Client: A phenylalanine on a target helix, with other aromatic rings and a loop methionine for company, marks this site on an archaeal STAS domain-containing protein.

The target sequence is MRNEDVFIRKTTNYRVWIDETGIGRIRILKRINFKTLASLFEELHGEIKKRINEGKVHIVFYISKSLYEEMSVNAKDFLGFCQSCMGIKFELVLIGL

The starting minibinder is MESEEEYSRAQLRRVRRYLRDEGGWSEEKLDAFRKFADALSPEERLAFLRMMMRVLFGVPLAQ

This is the structural model for those sequences.
Amino acid sequence: MRNEDVFIRKTTNYRVWIDETGIGRIRILKRINFKTLASLFEELHGEIKKRINEGKVHIVFYISKSLYEEMSVNAKDFLGFCQSCMGIKFELVLIGL
Amino acid sequence: MESEEEYSRAQLRRVRRYLRDEGGWSEEKLDAFRKFADALSPEERLAFLRMMMRVLFGVPLAQ
Repeated sequence: MRNEDVFIRKTTNYRVWIDETGIGRIRILKRINFKTLASLFEELHGEIKKRINEGKVHIVFYISKSLYEEMSVNAKDFLGFCQSCMGIKFELVLIGL
Repeated sequence: MESEEEYSRAQLRRVRRYLRDEGGWSEEKLDAFRKFADALSPEERLAFLRMMMRVLFGVPLAQ
């Protein structure tokens, strides 16, 4: 049986996909505004929900340390809010650089 | 018509009530939510509130 990643969005600025195990992943490659960030999260969550029968939605968010430090206070607070308050399994991964 | 600011704040109040009544959120979480949402522009606030309702409750932002 072959399972492959299901890409939801793939641009020069970010990539959003669901991996073969059903984990949603967001990789930020360039500076991103708050509205887009919220939209990516909402879309990925919805796509995962369509595919799982039970259990919590699991999302992993990847961003370089430098891009994270450049984020607005509002965007950083949003990510923290996702980690603590949203009823999903949410992981923030700071990639080197 | 109402301004974007007034409309977005009305939606903030509705979502906060929903979080309390249906979500069972503590006062501490509700306060963090309100403080965060208060700092957003009207467009950002509505985007955030729409996402919150979909992610937490599977329903659209109020009509």

How do they meet?

Consultant: All structures and binding effects here are computed predictions, with no experimental measurement behind them. That residue is the target's Phe81, touched by the binder's Trp25, Phe33, Phe48 and Met52. The target's Phe34, Phe78 and Met86 extend the hydrophobic surface, while its Lys35 and Glu42 offer charges. Each design mutates the binder and is compared with the parent sequence, the best so far, which changes only when outranked.

Client: What happens with Phe36 to Val, Leu40 to Met and Arg54 to Gly?

Consultant: The design ranks far worse. In the parent sequence, Phe36 in helix 2 rests against the target's Phe34, Asp77 and Phe78, loop residue Leu40 against its Phe34 and Asn74, and Arg54 against its Glu42. Valine and glycine may cover too little, but no reliable pose emerges.

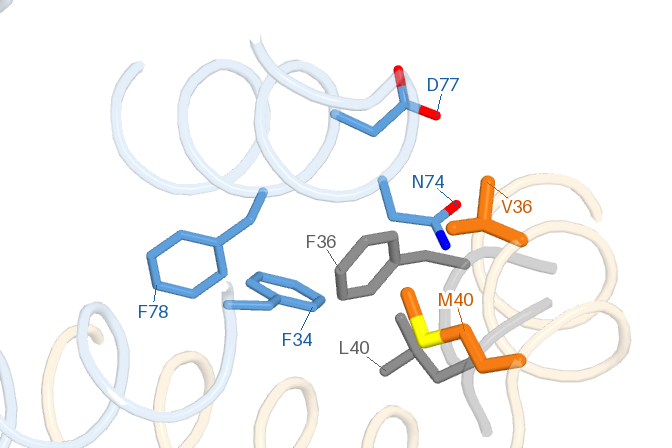
Phe36 to Val and Leu40 to Met, old side chains gray and new orange, with target Phe34, Asn74, Asp77 and Phe78 in blue. Only one of the repeated predictions is pictured each time, with dashes for its possible hydrogen bonds; the discussion ignores those that don't recur across predictions.

Client: And Glu2 to Pro, Val55 to Ile and Gly58 to Ser?

Consultant: That ranks worse, with uncertain placement. Only Val55, in helix 3, has steady contacts beforehand, with the target's Phe41, His45 and Met86. Isoleucine might crowd them.

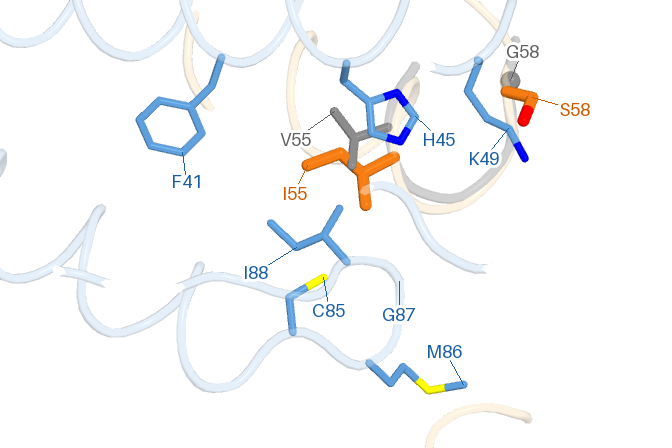
Val55 to Ile and Gly58 to Ser, with target Phe41, His45 and Met86.

Client: What about Glu43 to Gln with Arg50 to Val?

Consultant: It ranks far worse and has no dependable pose. Glu43 in helix 3 forms a salt bridge with the target's Lys35, while Arg50 only grazes its Glu42. Neutral glutamine cannot keep that bridge, a plausible cost.

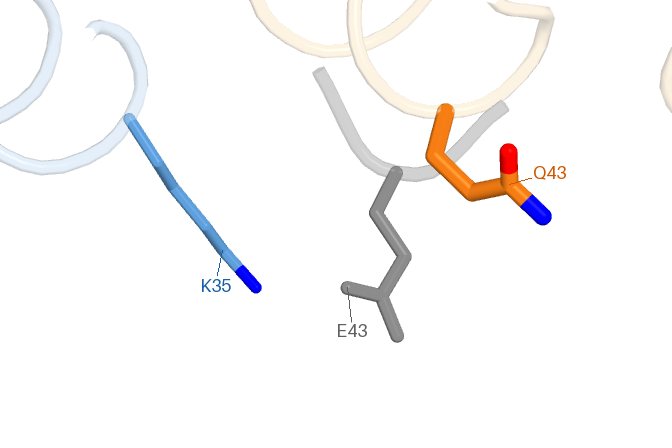
Glu43 to Gln, with target Lys35.

Client: Met52 to Tyr and Leu56 to Glu?

Consultant: The ranking is about level, so the parent sequence stays. In helix 3, Tyr52 keeps methionine's contacts with the target's Phe81 and Met86. Glu56 still touches Met86 and adds a hydrogen bond to the target's Gly87 backbone, but the binder's Trp25 loses Phe81, perhaps offsetting the gain.

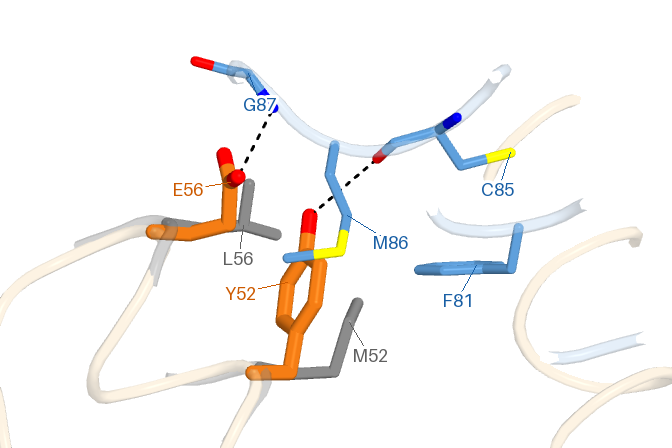
Met52 to Tyr and Leu56 to Glu, with target Phe81, Met86 and Gly87.

Client: How do Phe36 to Thr and Leu40 to Tyr fare?

Consultant: Together they rank far worse, leaving the new contacts unclear. Both original residues cover the target's Phe34, which a small polar threonine and a bulky tyrosine may fit poorly.

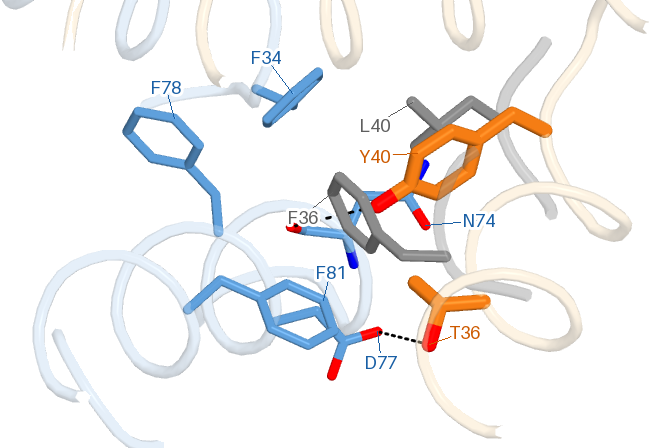
Phe36 to Thr and Leu40 to Tyr, with target Phe34, Asn74 and Phe78.

Client: Ser8 to Thr with Phe36 to Met?

Consultant: This ranks far worse, without a settled pose. Ser8 in helix 1 has no steady target contact, so suspicion falls on position 36, where flexible methionine may fit the target's Phe34 and Phe78 less well than the ring.

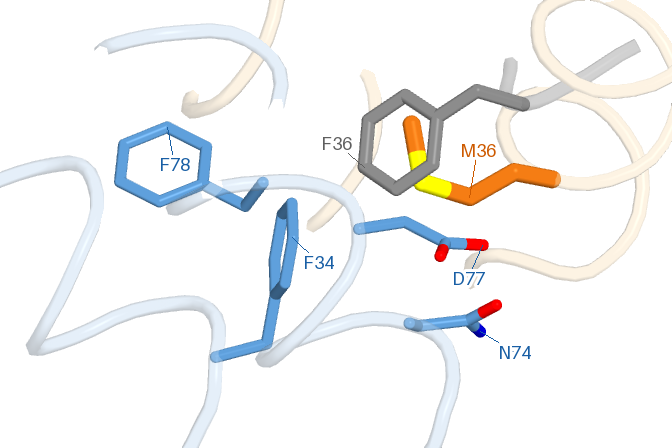
Phe36 to Met, with target Phe34, Asp77 and Phe78.

Client: And Leu40 to Ile plus Glu44 to Val?

Consultant: The pair ranks far worse. Leu40 and Glu44 both lie against the target's Phe34. Branching next to the backbone could disturb the loop and early helix 3, though the modelled complex is too uncertain to tell.

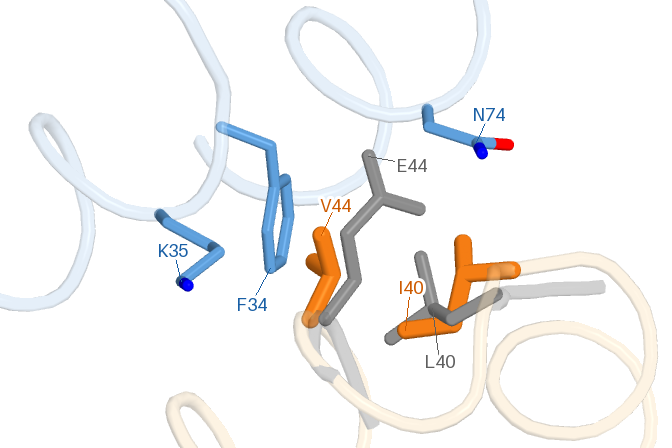
Leu40 to Ile and Glu44 to Val, overlaid on the parent sequence's pose, with target Phe34, Lys35 and Asn74.

Client: What of Ala32 to Leu, Ala47 to Gln and Met51 to Arg?

Consultant: They rank far worse and give no trustworthy placement. The alanines only brush the target, whereas Met51 in helix 3 sits against its Phe41, Glu42, Phe78 and Met86. Arginine probably brings charge into a largely hydrophobic spot.

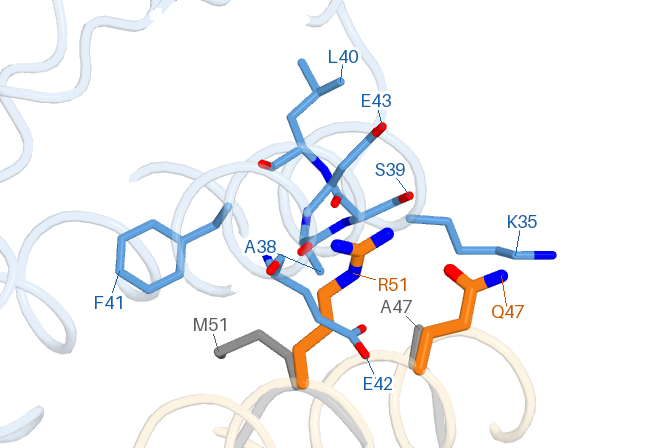
Met51 to Arg and Ala47 to Gln, overlaid on the parent sequence's pose, with target Lys35, Phe41 and Glu42.

Client: Phe33 to Val, Leu40 to Trp and Met51 to His?

Consultant: That design ranks far worse, its pose unresolved. It removes a helix 2 ring from the target's Phe81, adds bulk by its Phe34 and puts polarity by its Phe78. Any of these could be responsible.

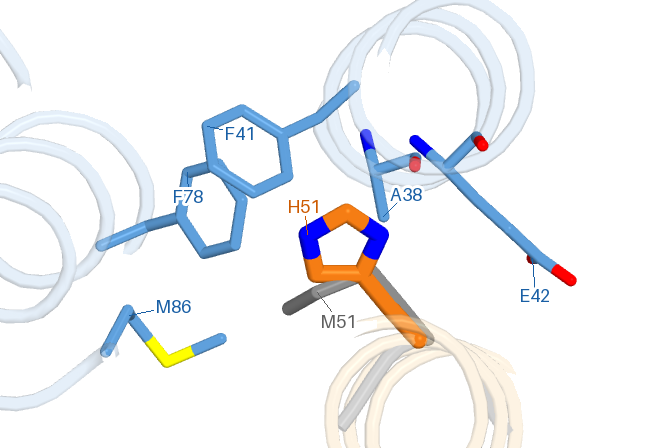
Met51 to His, overlaid on the parent sequence's pose, with target Phe41, Phe78 and Met86.

Client: How about Ala39 to Thr, Phe48 to Leu and Val55 to Gln?

Consultant: The ranking is far worse, and the new contacts cannot be read. Ala39 hardly reaches the target's Asn74, but Phe48 in helix 3 spans its Phe34, Phe78 and Phe81. Leucine may not bridge those rings, and glutamine makes position 55 polar.

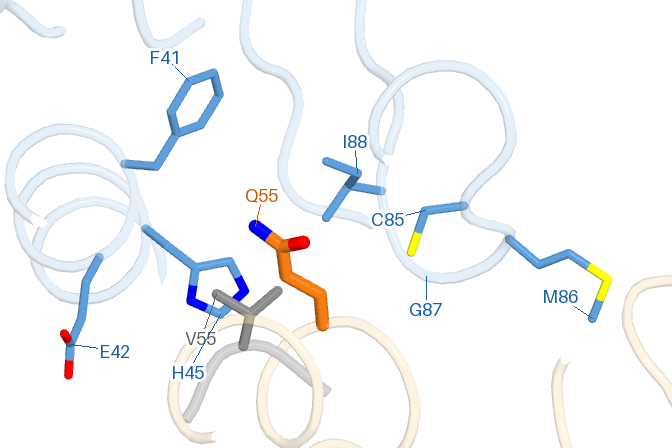
Val55 to Gln, with target Phe41, His45 and Met86.

Client: Ala39 to Asp with Val55 to Met?

Consultant: It ranks worse, with no clear docking. Aspartate adds charge in helix 2 near the target's Asn74, and methionine may be too long for valine's place beside its His45 and Met86.

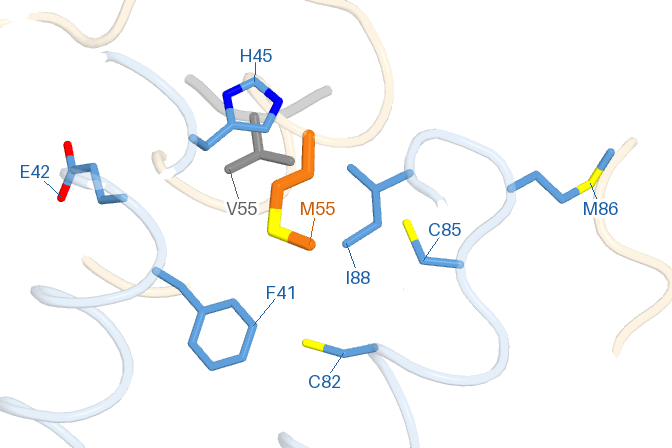
Val55 to Met, with target Phe41, His45 and Met86.

Client: And Arg50 to Lys with Met52 to Tyr?

Consultant: This combination ranks far worse and lacks a reliable pose. The old contacts don't explain it: Arg50 only skims the target's Glu42, and Tyr52 is tolerated alongside Glu56.

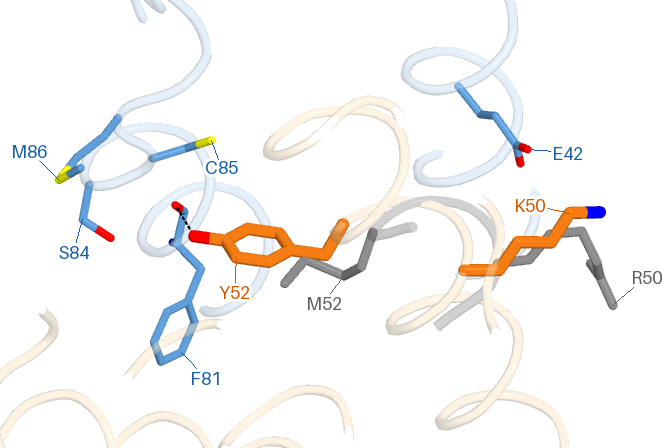
Met52 to Tyr and Arg50 to Lys, with target Glu42, Phe81 and Met86.

Client: What about Glu43 to Asp, Met52 to Val and Leu56 to Gln?

Consultant: The design ranks far better and becomes the parent sequence. Asp43 keeps the salt bridge to the target's Lys35. Val52 gives up the target's Phe81 but holds its Met86, and Gln56 adds a hydrogen bond to the Met86 backbone while still packing there. Elsewhere, the binder's Trp25 gains Met86, its Ala47 settles against Lys35, and its Arg54 forms a salt bridge with the target's Glu42. A closer fit around Met86 seems likely, but no single mutation can take the credit.

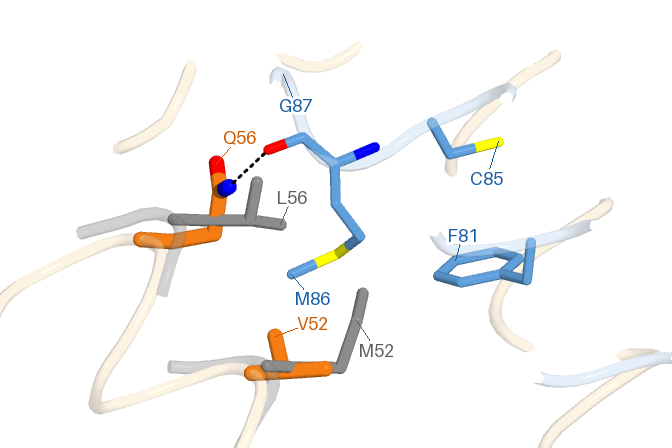
Leu56 to Gln and Met52 to Val, with target Phe81 and Met86.

Client: Glu44 to Val, Arg50 to Asn and Val55 to Leu?

Consultant: These rank far worse, with placement in doubt. In the parent sequence, Glu44 touches the target's Phe34 and hydrogen bonds to its Asn74, a bond valine's side chain cannot make. Arg50 is marginal, while leucine may crowd the target's His45 and Met86.

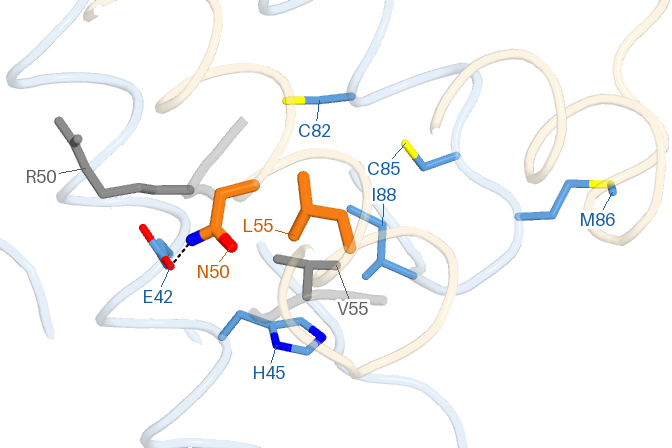
Val55 to Leu and Arg50 to Asn, with target Glu42, His45 and Met86.

Client: How do Ala32 to Glu, Phe33 to Val and Phe48 to Tyr do?

Consultant: They rank far worse. Val33 and Tyr48 keep the same aromatic partners, and position 32 shifts from grazing the target's Phe81 to grazing its Cys85. However, the binder's Trp25 loses Cys85 and Met86, and its Val52 loses Met86, suggesting looser packing there.

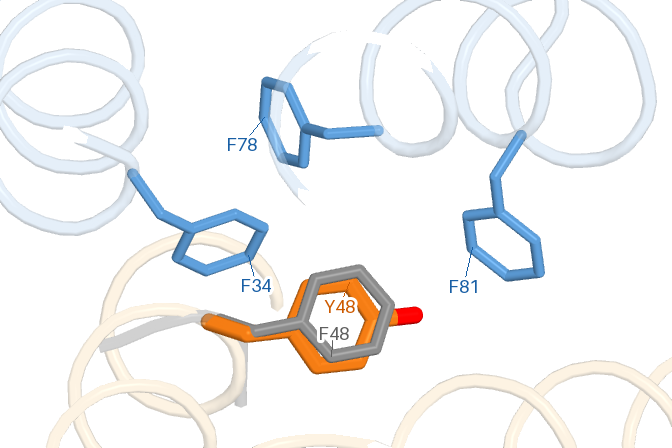
Phe48 to Tyr, with target Phe34, Phe78 and Phe81.

Client: Phe36 to Leu with Ala62 to Pro?

Consultant: That ranks better, and both mutations join the parent sequence. Leu36 keeps the target's Asp77 and Phe78 and trades its Phe34 for Phe81. The binder's Ala39 backbone gains a hydrogen bond to the target's Asn74, although Glu44's bond to that residue, Arg54's salt bridge and Gln56's packing disappear. Position 62 has no steady contact either way, so leucine's shape is the likelier cause, reaching further than valine or threonine with less flexibility than methionine.

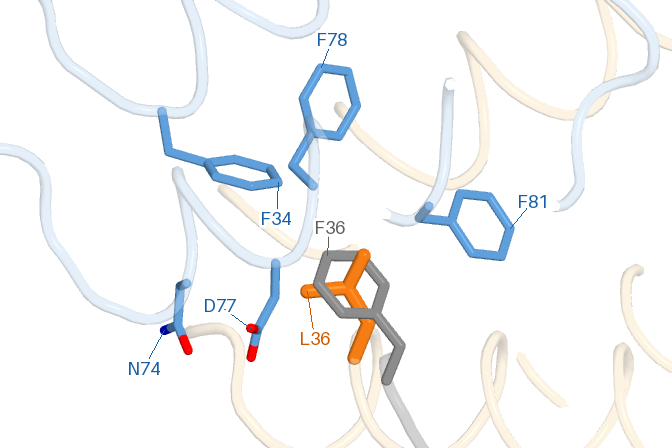
Phe36 to Leu, with target Phe34, Asp77, Phe78 and Phe81.

Client: And Ala32 to Met, Leu40 to Thr and Arg50 to Asp?

Consultant: The result ranks worse. Met32 now rests on the target's Cys85, but Thr40 keeps only its Phe34, dropping Asn74, and Asp50 has no steady contact. The binder's Val52 also loses the target's Met86. These losses may outweigh the gains, which include packing on the target's Lys35 and Phe41.

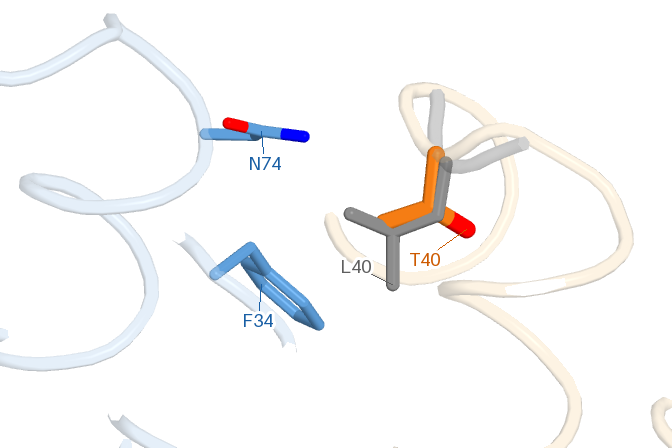
Leu40 to Thr, with target Phe34 and Asn74.

Client: What about Trp25 to His, Leu36 to Phe and Met51 to Ser?

Consultant: It ranks far worse, with no credible pose. Besides restoring the earlier ring at 36, it shrinks loop residue Trp25, which covers the target's Phe81, Cys85 and Met86, and Met51, which covers its Glu42, Phe78 and Met86. Lost hydrophobic surface probably contributes.

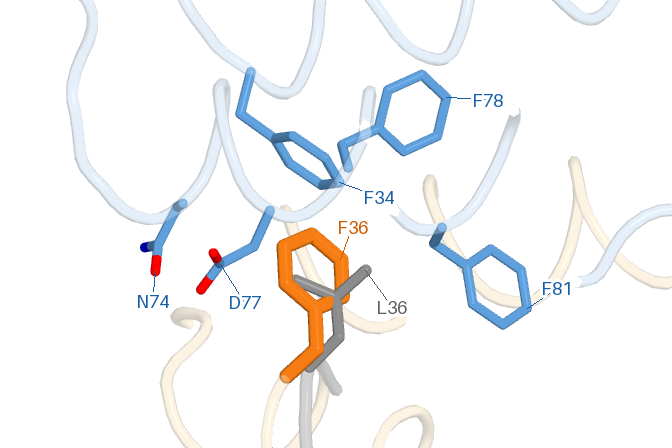
Leu36 to Phe, with target Phe34, Asp77, Phe78 and Phe81.

Client: Which design is best overall?

Consultant: The one carrying Phe36 to Leu, Glu43 to Asp, Met52 to Val, Leu56 to Gln and Ala62 to Pro. It ranks far better than the start, with a confidently predicted interface.

Its sequence is MESEEEYSRAQLRRVRRYLRDEGGWSEEKLDAFRKLADALSPDERLAFLRMVMRVQFGVPLPQ

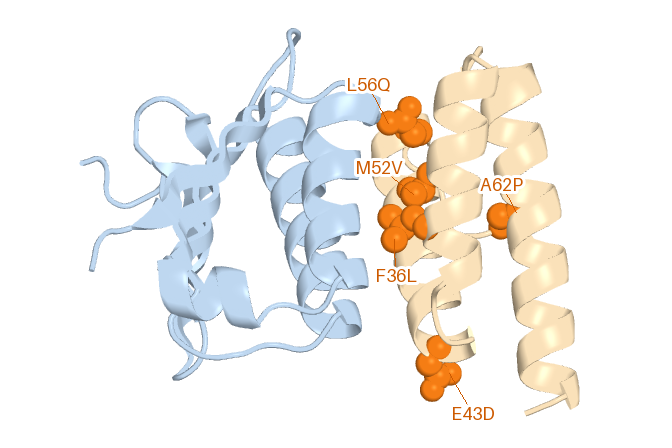
The whole final complex, target pale blue and binder pale orange, with side chains that differ from the start as orange spheres.

Client: So what does this target want from a binder?

Consultant: The predictions favor hydrophobic cover for the target's Phe34, Phe78, Phe81 and Met86. On the binder, that means aromatic Trp25, Phe33 and Phe48, leucines at 36 and 40, methionine at 51 and compact valines at 52 and 55. Around that core, they favor an acidic residue at 43 by the target's Lys35, glutamate at 44, and glutamine at 56 to reach the Met86 backbone.

They disfavor polar or charged residues at 51, larger side chains at 55, valine, threonine or methionine at 36, and the replacements tried for Leu40 and the core aromatics. Because the mutations come in groups, each of these preferences remains an inference.